The target was the type VI secretion system secreted protein Hcp, from bacteria.

Target sequence: MALTGYLKVVGKNQGEIQGDCKQSGRENLIVVYEVDHSVEVPRDPHTGMPTGQRIHLPLKITKHLDQASPKLNQACTSGEQLSEVTLQFYRINEKGQEEHYYTIKLENAIIVKTRCYKPLTFLEENKPYKDMEEIFFSYEKIIWTYEPDGVEAEDSWLAPKSA

Starting binder sequence: GEEEERRMGELAERTDNLRFIAAYYQYIKLKKRLRKLEPGSPEYRRLLPAYERQLRWARRYYREAERERRRRQ

All structures and effects on binding described here were computed, not measured.

## Candidate 1: L18K

L18K was predicted to impair binding severely. Binder Leu18, in helix 2, had rested against target Pro58 and Phe136, and with lysine there the complex could not be modelled reliably. A charged amine was probably a poor match for those nonpolar rings. The starting design remained the parent sequence.

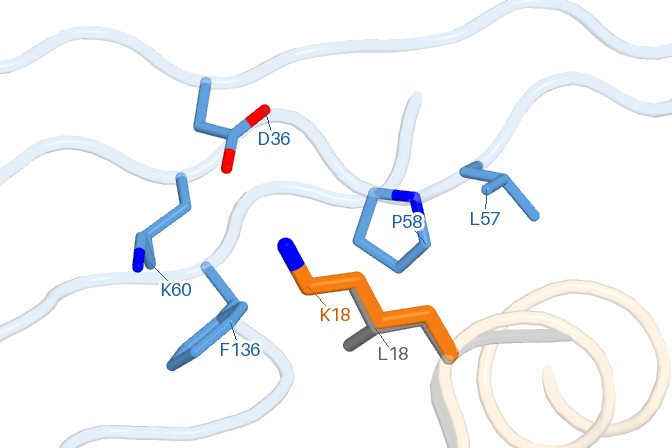
L18K laid onto the parent's pose near target Leu57, Pro58 and Phe136, with the old side chain in gray, the new one in orange and target residues in blue. Dashes in these pictures mark polar contacts in a single prediction; some don't hold up in repeat predictions, and the text doesn't count them.

## Candidate 2: K29E

K29E was expected to enhance affinity. Binder Lys29, in helix 2, had hydrogen-bonded to the backbone of target Asn108 and leaned on Trp157, whereas the glutamate made no lasting contact with the target. The contacts therefore did not explain the gain, though they suggested that the lysine's interactions were dispensable. K29E was carried into the parent sequence.

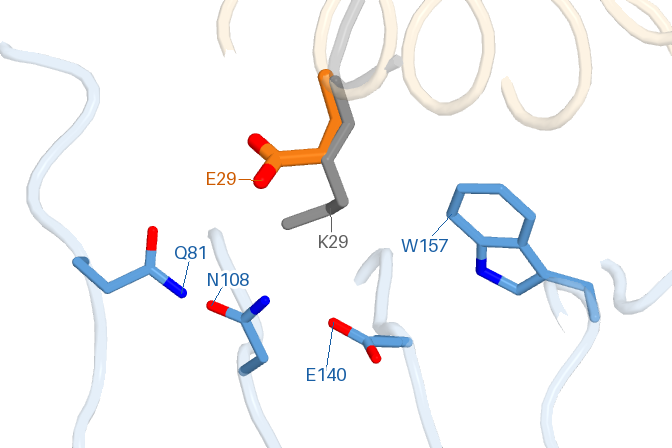
K29E with target Gln81, Asn108, Glu140 and Trp157.

## Candidate 3: R19Y and L30R

With R19Y and L30R together, the binder was predicted to bind far more weakly. In the parent, Arg19 formed a salt bridge with target Glu40 and touched Leu57, while Leu30 lay against target Trp157 and Leu158. The candidate had no dependable binding mode. Losing the charge pair or putting a charge on a hydrophobic patch could each have been responsible, and neither substitution was kept.

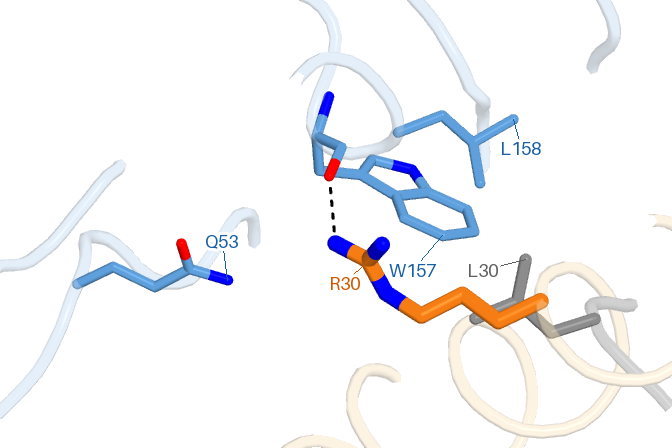
L30R with target Gln53, Trp157 and Leu158.

## Candidate 4: T15E and L47Y

The pairing of T15E and L47Y was expected to reduce affinity sharply. Binder Thr15, in the loop before helix 2, had made a backbone hydrogen bond to target Lys113, which the glutamate only grazed despite its complementary charge. In helix 3, Tyr47 made fuller contact with target Leu158 than the leucine had. Disturbing the loop may have outweighed that added contact, but the effects could not be separated. Both substitutions were dropped.

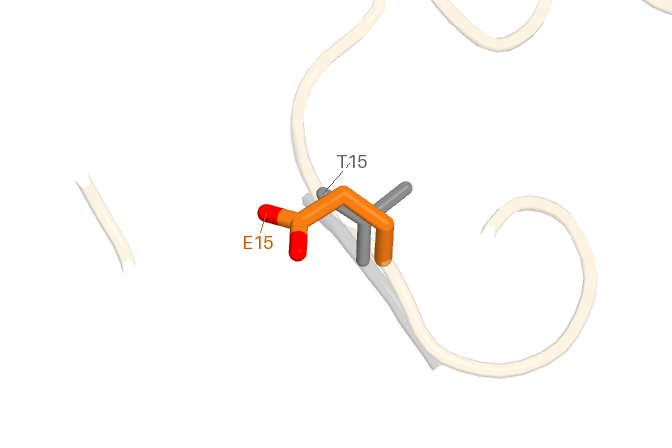
T15E, with no target residue near enough to be drawn.

## Candidate 5: R19F and L30Y

R19F combined with L30Y was predicted to be strongly deleterious. Binder Phe19 lay against target Ile55 and Leu57 but could not preserve the arginine's salt bridge to Glu40. Binder Tyr30 retained the contacts with target Trp157 and Leu158 and added a hydrogen bond to the Trp157 backbone, while binder Arg33 also reached Leu158.

These new contacts were not enough, and the parent sequence stood. As in candidate 3, an aromatic ring at position 19 came with a substitution at position 30, so the lost salt bridge was only one possible cause.

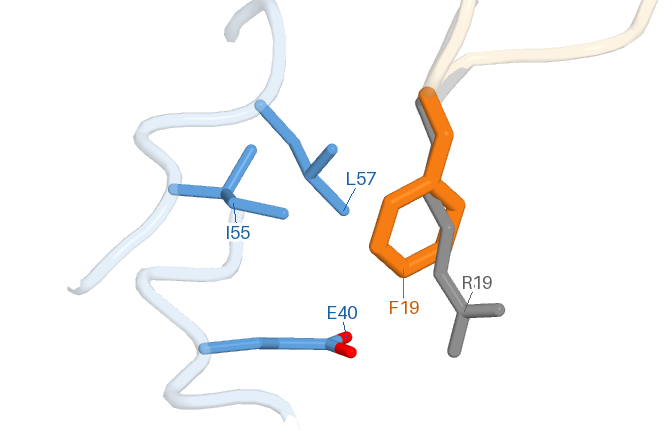
R19F with target Glu40, Ile55 and Leu57.

## Candidate 6: L18S

L18S was expected to hurt binding. Binder Ser18 touched target Leu57 but no longer reached Pro58 or Phe136. In this pose, the small polar side chain probably left uncovered the nonpolar surface that the leucine had buried. The parent sequence kept Leu18.

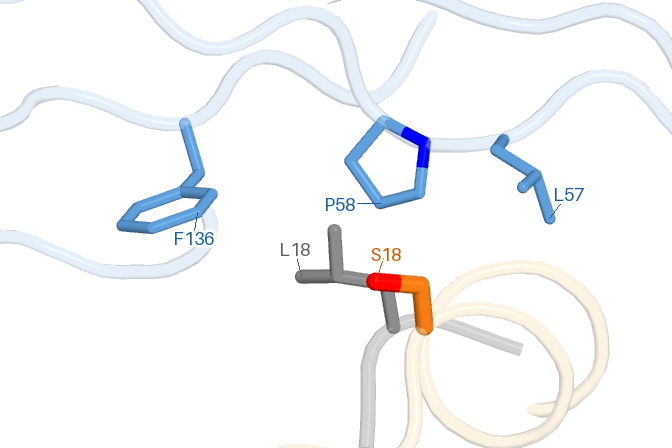
L18S with target Leu57, Pro58 and Phe136.

## Candidate 7: A50K

The substitution A50K was predicted to be neutral. Binder Ala50, in helix 3, had not engaged the target consistently, and the longer lysine reached far enough to hydrogen-bond to the backbone of target Leu158. Such a bond may gain little when it competes with water and restrains a flexible side chain. A50K was not adopted.

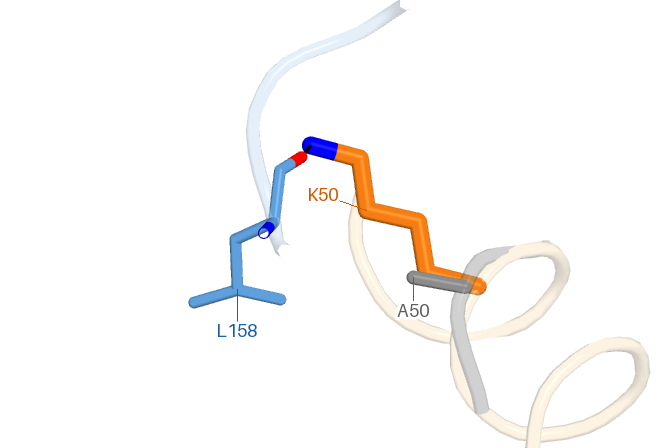
A50K beside target Leu158.

## Candidate 8: L18F and I21W

Introducing L18F and I21W was predicted to impair binding greatly. Binder Leu18 and Ile21, a turn apart in helix 2, had both touched target Pro58, with Leu18 also meeting Phe136 and Ile21 meeting Val112. No reliable docking emerged for the candidate. Both replacements were hydrophobic, so bulk and shape were the likelier problem, with the rings perhaps holding the helix off the surface. The pair was discarded.

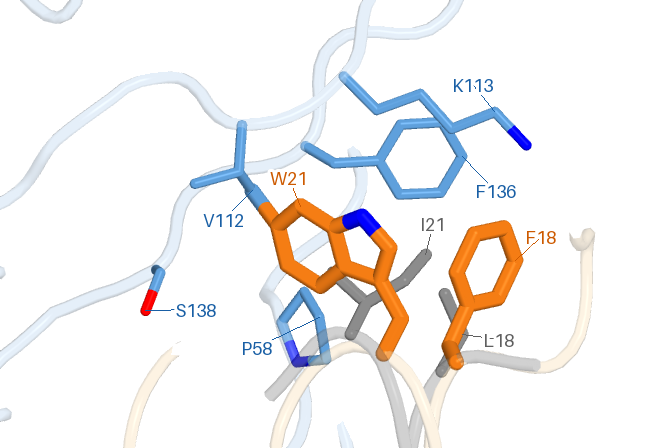
L18F and I21W with target Pro58, Val112, Lys113, Phe136 and Ser138.

## Candidate 9: Y25K

Y25K was expected to reduce affinity drastically. Binder Tyr25, midway along helix 2, had covered target Val112, and with lysine the binder's placement became uncertain. A broad ring can shield a nonpolar strand residue from water in a way that a thin, charged side chain probably could not. Tyr25 stayed in the parent sequence.

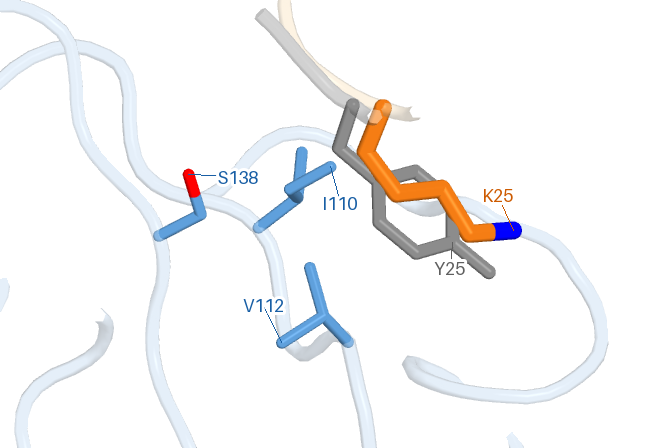
Y25K with target Ile110, Val112 and Ser138.

## Candidate 10: A22W and R33A

A binder carrying A22W and R33A was predicted to bind much more weakly. Its Ala22 had sat close against target Leu57 and Pro58, and its Arg33 had formed a salt bridge with target Glu140. The model gave no trustworthy arrangement for the new complex. Tryptophan may have been too large for the alanine's space, and the loss of the charge pair may also have contributed. Neither substitution was retained.

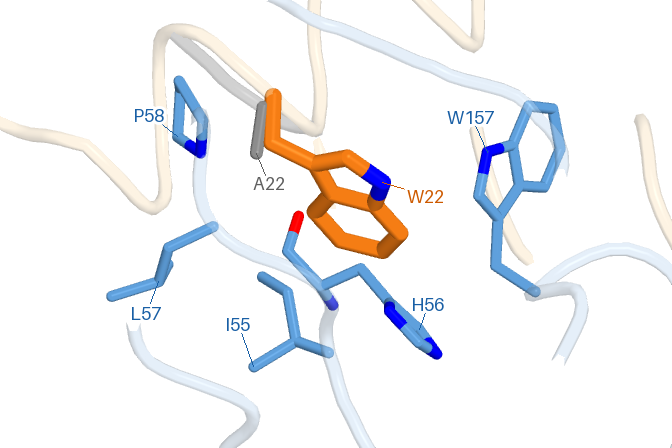
A22W laid onto the parent's pose, with target Ile55, His56, Leu57, Pro58 and Trp157.

## Candidate 11: E13D and E29Y

Together, E13D and E29Y were predicted to improve binding. Binder position 13, in helix 1, stayed clear of the target with either acid. At position 29, where the glutamate had been unengaged, tyrosine settled against target Asn108, Glu140 and Trp157. Elsewhere, binder Leu47 gained contact with target Leu158, and binder Arg33 lost its salt bridge to Glu140.

A ring filling this partly polar, partly aromatic site was the most plausible source of the gain, although E29Y was not tested alone. Both substitutions entered the parent sequence.

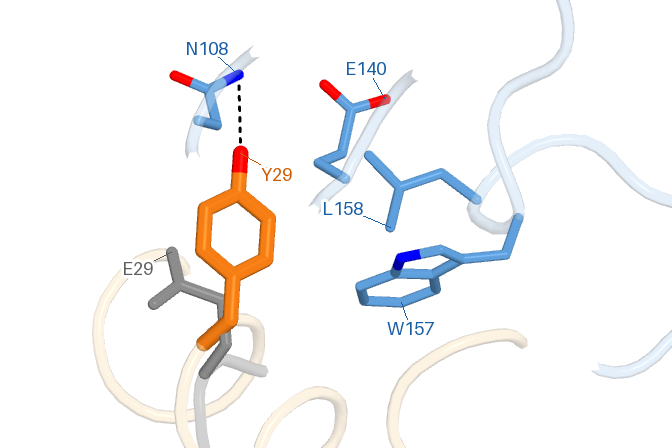
E29Y with target Asn108, Glu140, Trp157 and Leu158.

## Candidate 12: L18M and Q26M

L18M with Q26M was expected to hurt binding badly. Binder Leu18 had contacted target Pro58 and Phe136, while binder Gln26 had hydrogen-bonded to the backbone of target His56 and lain against Trp157. The candidate could not be positioned with confidence. Methionine preserved the nonpolar character of position 18 but could not replace the glutamine's amide, making position 26 a reasonable, though unproven, suspect. The parent sequence was unchanged.

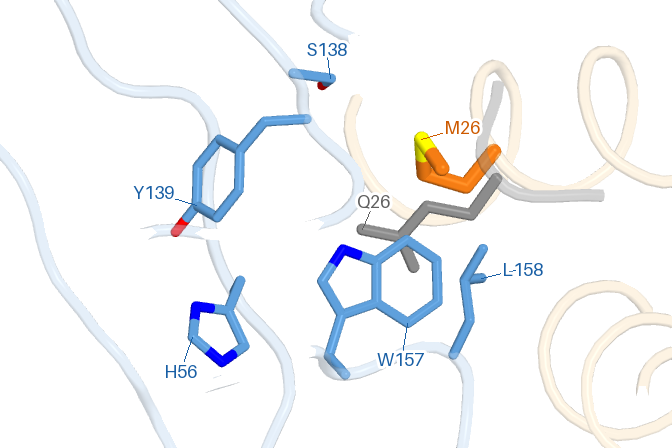
Q26M with target His56, Ser138, Tyr139, Trp157 and Leu158.

## Candidate 13: M8F

M8F was predicted to leave affinity about the same. Neither methionine nor phenylalanine at this position in the binder's helix 1 made sustained contact with the target, so the ring presumably had no target surface to bury. It was not carried forward.

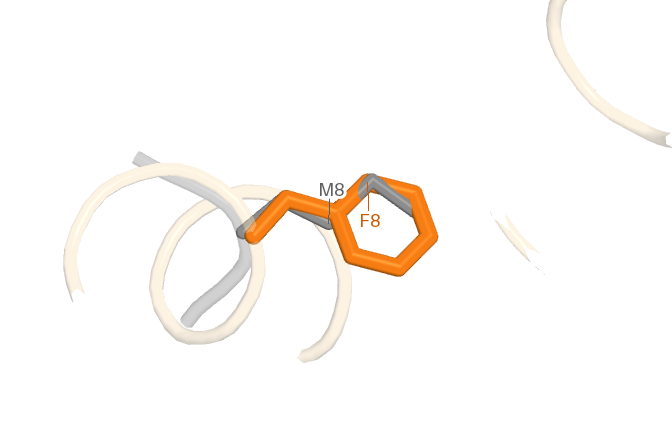
M8F, with no target residue close enough to be shown.

## Candidate 14: L18S

L18S, now made in the parent containing Asp13 and Tyr29, was predicted to be deleterious. As in candidate 6, the binder traded the leucine's contacts with target Pro58 and Phe136 for a serine contact with Leu57. The intervening substitutions apparently did not offset the lost hydrophobic burial, and Leu18 was retained.

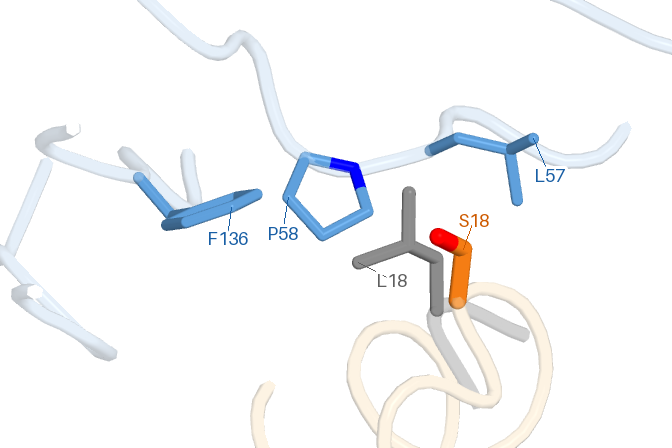
L18S beside target Leu57, Pro58 and Phe136.

## Candidate 15: Q26H and L30Q

Q26H and L30Q were jointly expected to reduce affinity by a wide margin. Binder His26 touched target His56 and Trp157 and hydrogen-bonded to the latter, but the glutamine's bond to the His56 backbone was gone. Binder Gln30 still met Trp157 and Leu158, though with a more polar side chain than leucine.

Elsewhere, binder Arg33 reached target Leu158, and binder Trp57 met target Pro42 and Gly52. Binder Leu47 left Leu158, and binder Arg53 lost its hold on target Gln53 and the Trp157 backbone. The missing His56 bond or the polarity at position 30 could have been costly, and neither substitution was kept.

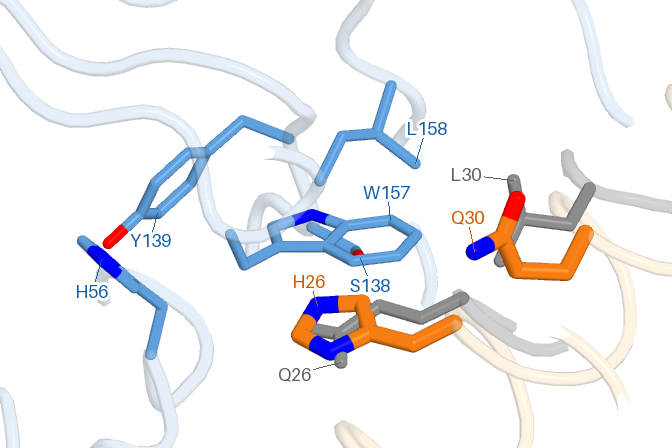
Q26H and L30Q with target His56, Ser138, Tyr139, Trp157 and Leu158.

## Candidate 16: A12V

For A12V, the predicted effect was neutral. Binder position 12, in helix 1, lay outside the interface with either residue, which likely explained why a slightly larger, branched side chain made little difference. The parent sequence kept alanine.

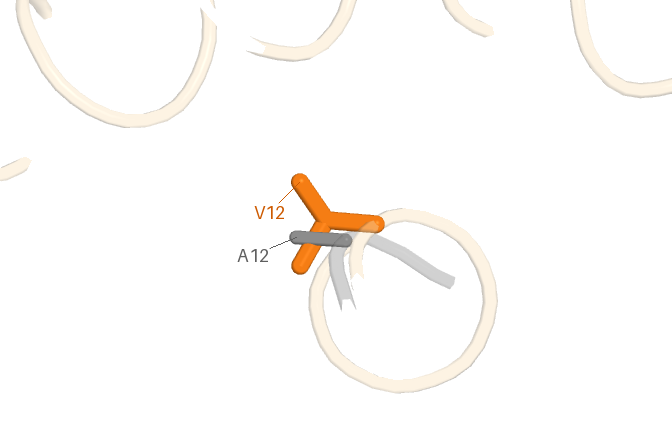
A12V, with no target residue within drawing range.

## Candidate 17: L18S and K36N

With L18S and K36N, the binder was predicted to bind more tightly. Its pose shifted, and Ser18 hydrogen-bonded to target Glu40 while touching Leu57, in place of the leucine's contacts with Pro58 and Phe136. Binder Asn36, in helix 2, only brushed target Ser78 and Gly79, where the lysine had made no regular contact.

Binder Asp13 now formed a salt bridge with target Lys113, replacing the links from binder Thr15 and Asp16. Binder Arg19 gave up its salt bridge to Glu40 and met target Pro42, and binder Ile21 gained contact with Leu57.

L18S alone had been predicted to impair binding in this same parent, so K36N made the difference in that comparison. It may have favored a pose in which the serine's hydroxyl had a partner, though its own faint contacts did not show how. Both substitutions were carried into the parent sequence.

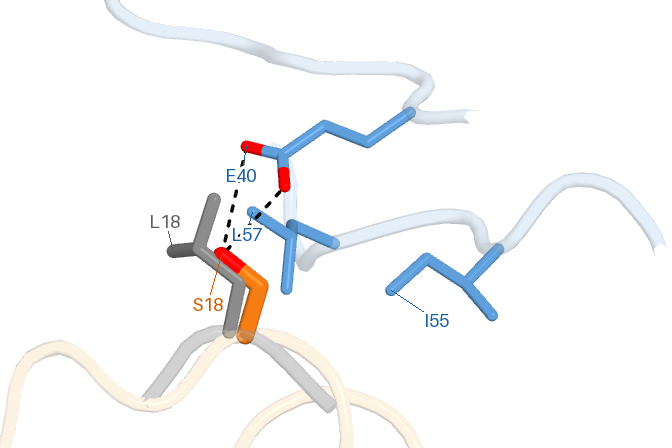
L18S with target Glu40, Ile55 and Leu57, the old binder laid onto the new pose.

## Candidate 18: Q26R and R33N

The combination of Q26R and R33N was predicted to impair binding heavily. Binder Arg26 stayed against target Trp157 but lacked the glutamine's hydrogen bond to the His56 backbone. Binder Arg33 had by now regained its salt bridge to target Glu140 and stretched across Gln81, Asn108 and Ile110, whereas the shorter, neutral asparagine reached only Ile110. Binder Gln54 also lost contact with Trp157. Either substitution could have accounted for the drop, and both were discarded.

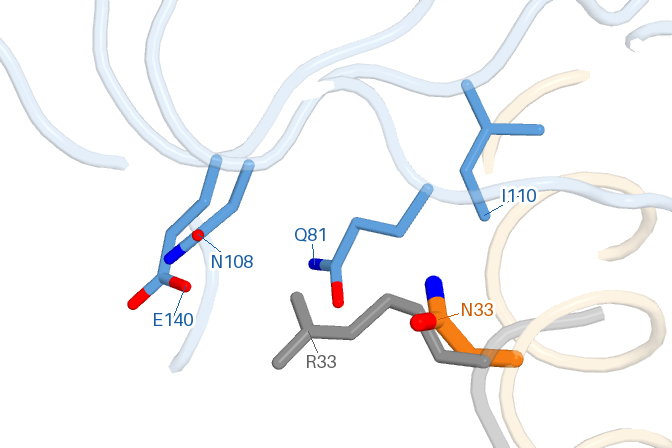
R33N with target Gln81, Asn108, Ile110 and Glu140.

## The resulting design

Candidate 17 was the best overall, differing from the start by E13D, L18S, K29Y and K36N. It was predicted to bind far more tightly than the starting design, and its interface was modelled with confidence.

Final sequence: GEEEERRMGELADRTDNSRFIAAYYQYIYLKKRLRNLEPGSPEYRRLLPAYERQLRWARRYYREAERERRRRQ

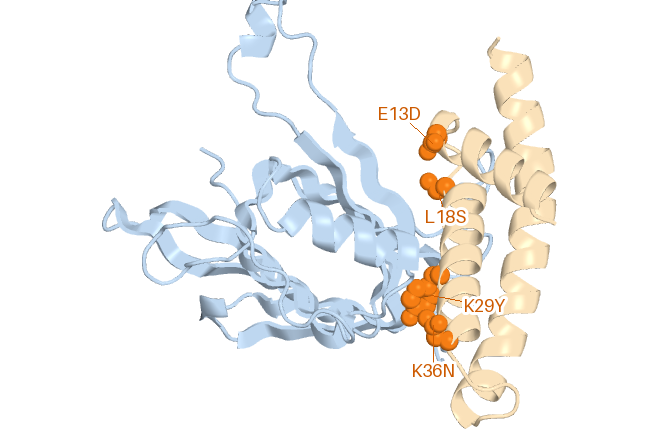
The whole final complex, with the target in pale blue, the binder in pale orange and the side chains that differ from the start as orange spheres.

## What the predictions favored

The predictions favored an interface carried by the binder's helix 2, with aromatic residues at positions 25 and 29. Tyr25 covered target Pro58, Val112 and Lys113. Tyr29 lay across target Asn108 to Ile110, Ser138, Tyr139 and Trp157 and hydrogen-bonded to the Asn108 backbone. Compact nonpolar residues surrounded them: binder Ile21 against target Leu57, Ala22 against Ile55, Ile28 against Val112 and Leu30 against Trp157.

The favored polar contacts included binder Gln26 to the target His56 backbone, Arg33 to Glu140 and Asp13 to Lys113. Binder Arg46 also paired with Glu140, and binder Lys32 and Arg35 bonded to the backbones of target Cys76 and Ser78. Binder Glu43 sat near the like-charged Glu140, a possible liability that went untested. Position 18 depended on context, with leucine preferred against target Pro58 and Phe136, and serine favored only alongside Asn36, in the shifted pose facing Glu40.

The predictions argued most directly against lysine at binder position 18 or 25. They also disfavored tryptophan at 21 or 22 and replacements of Arg19, Gln26, Leu30 or Arg33, although all of that evidence came from paired substitutions. The substitutions at positions 8, 12 and 50 offered no predicted gain, and an added contact alone was a poor guide to predicted affinity.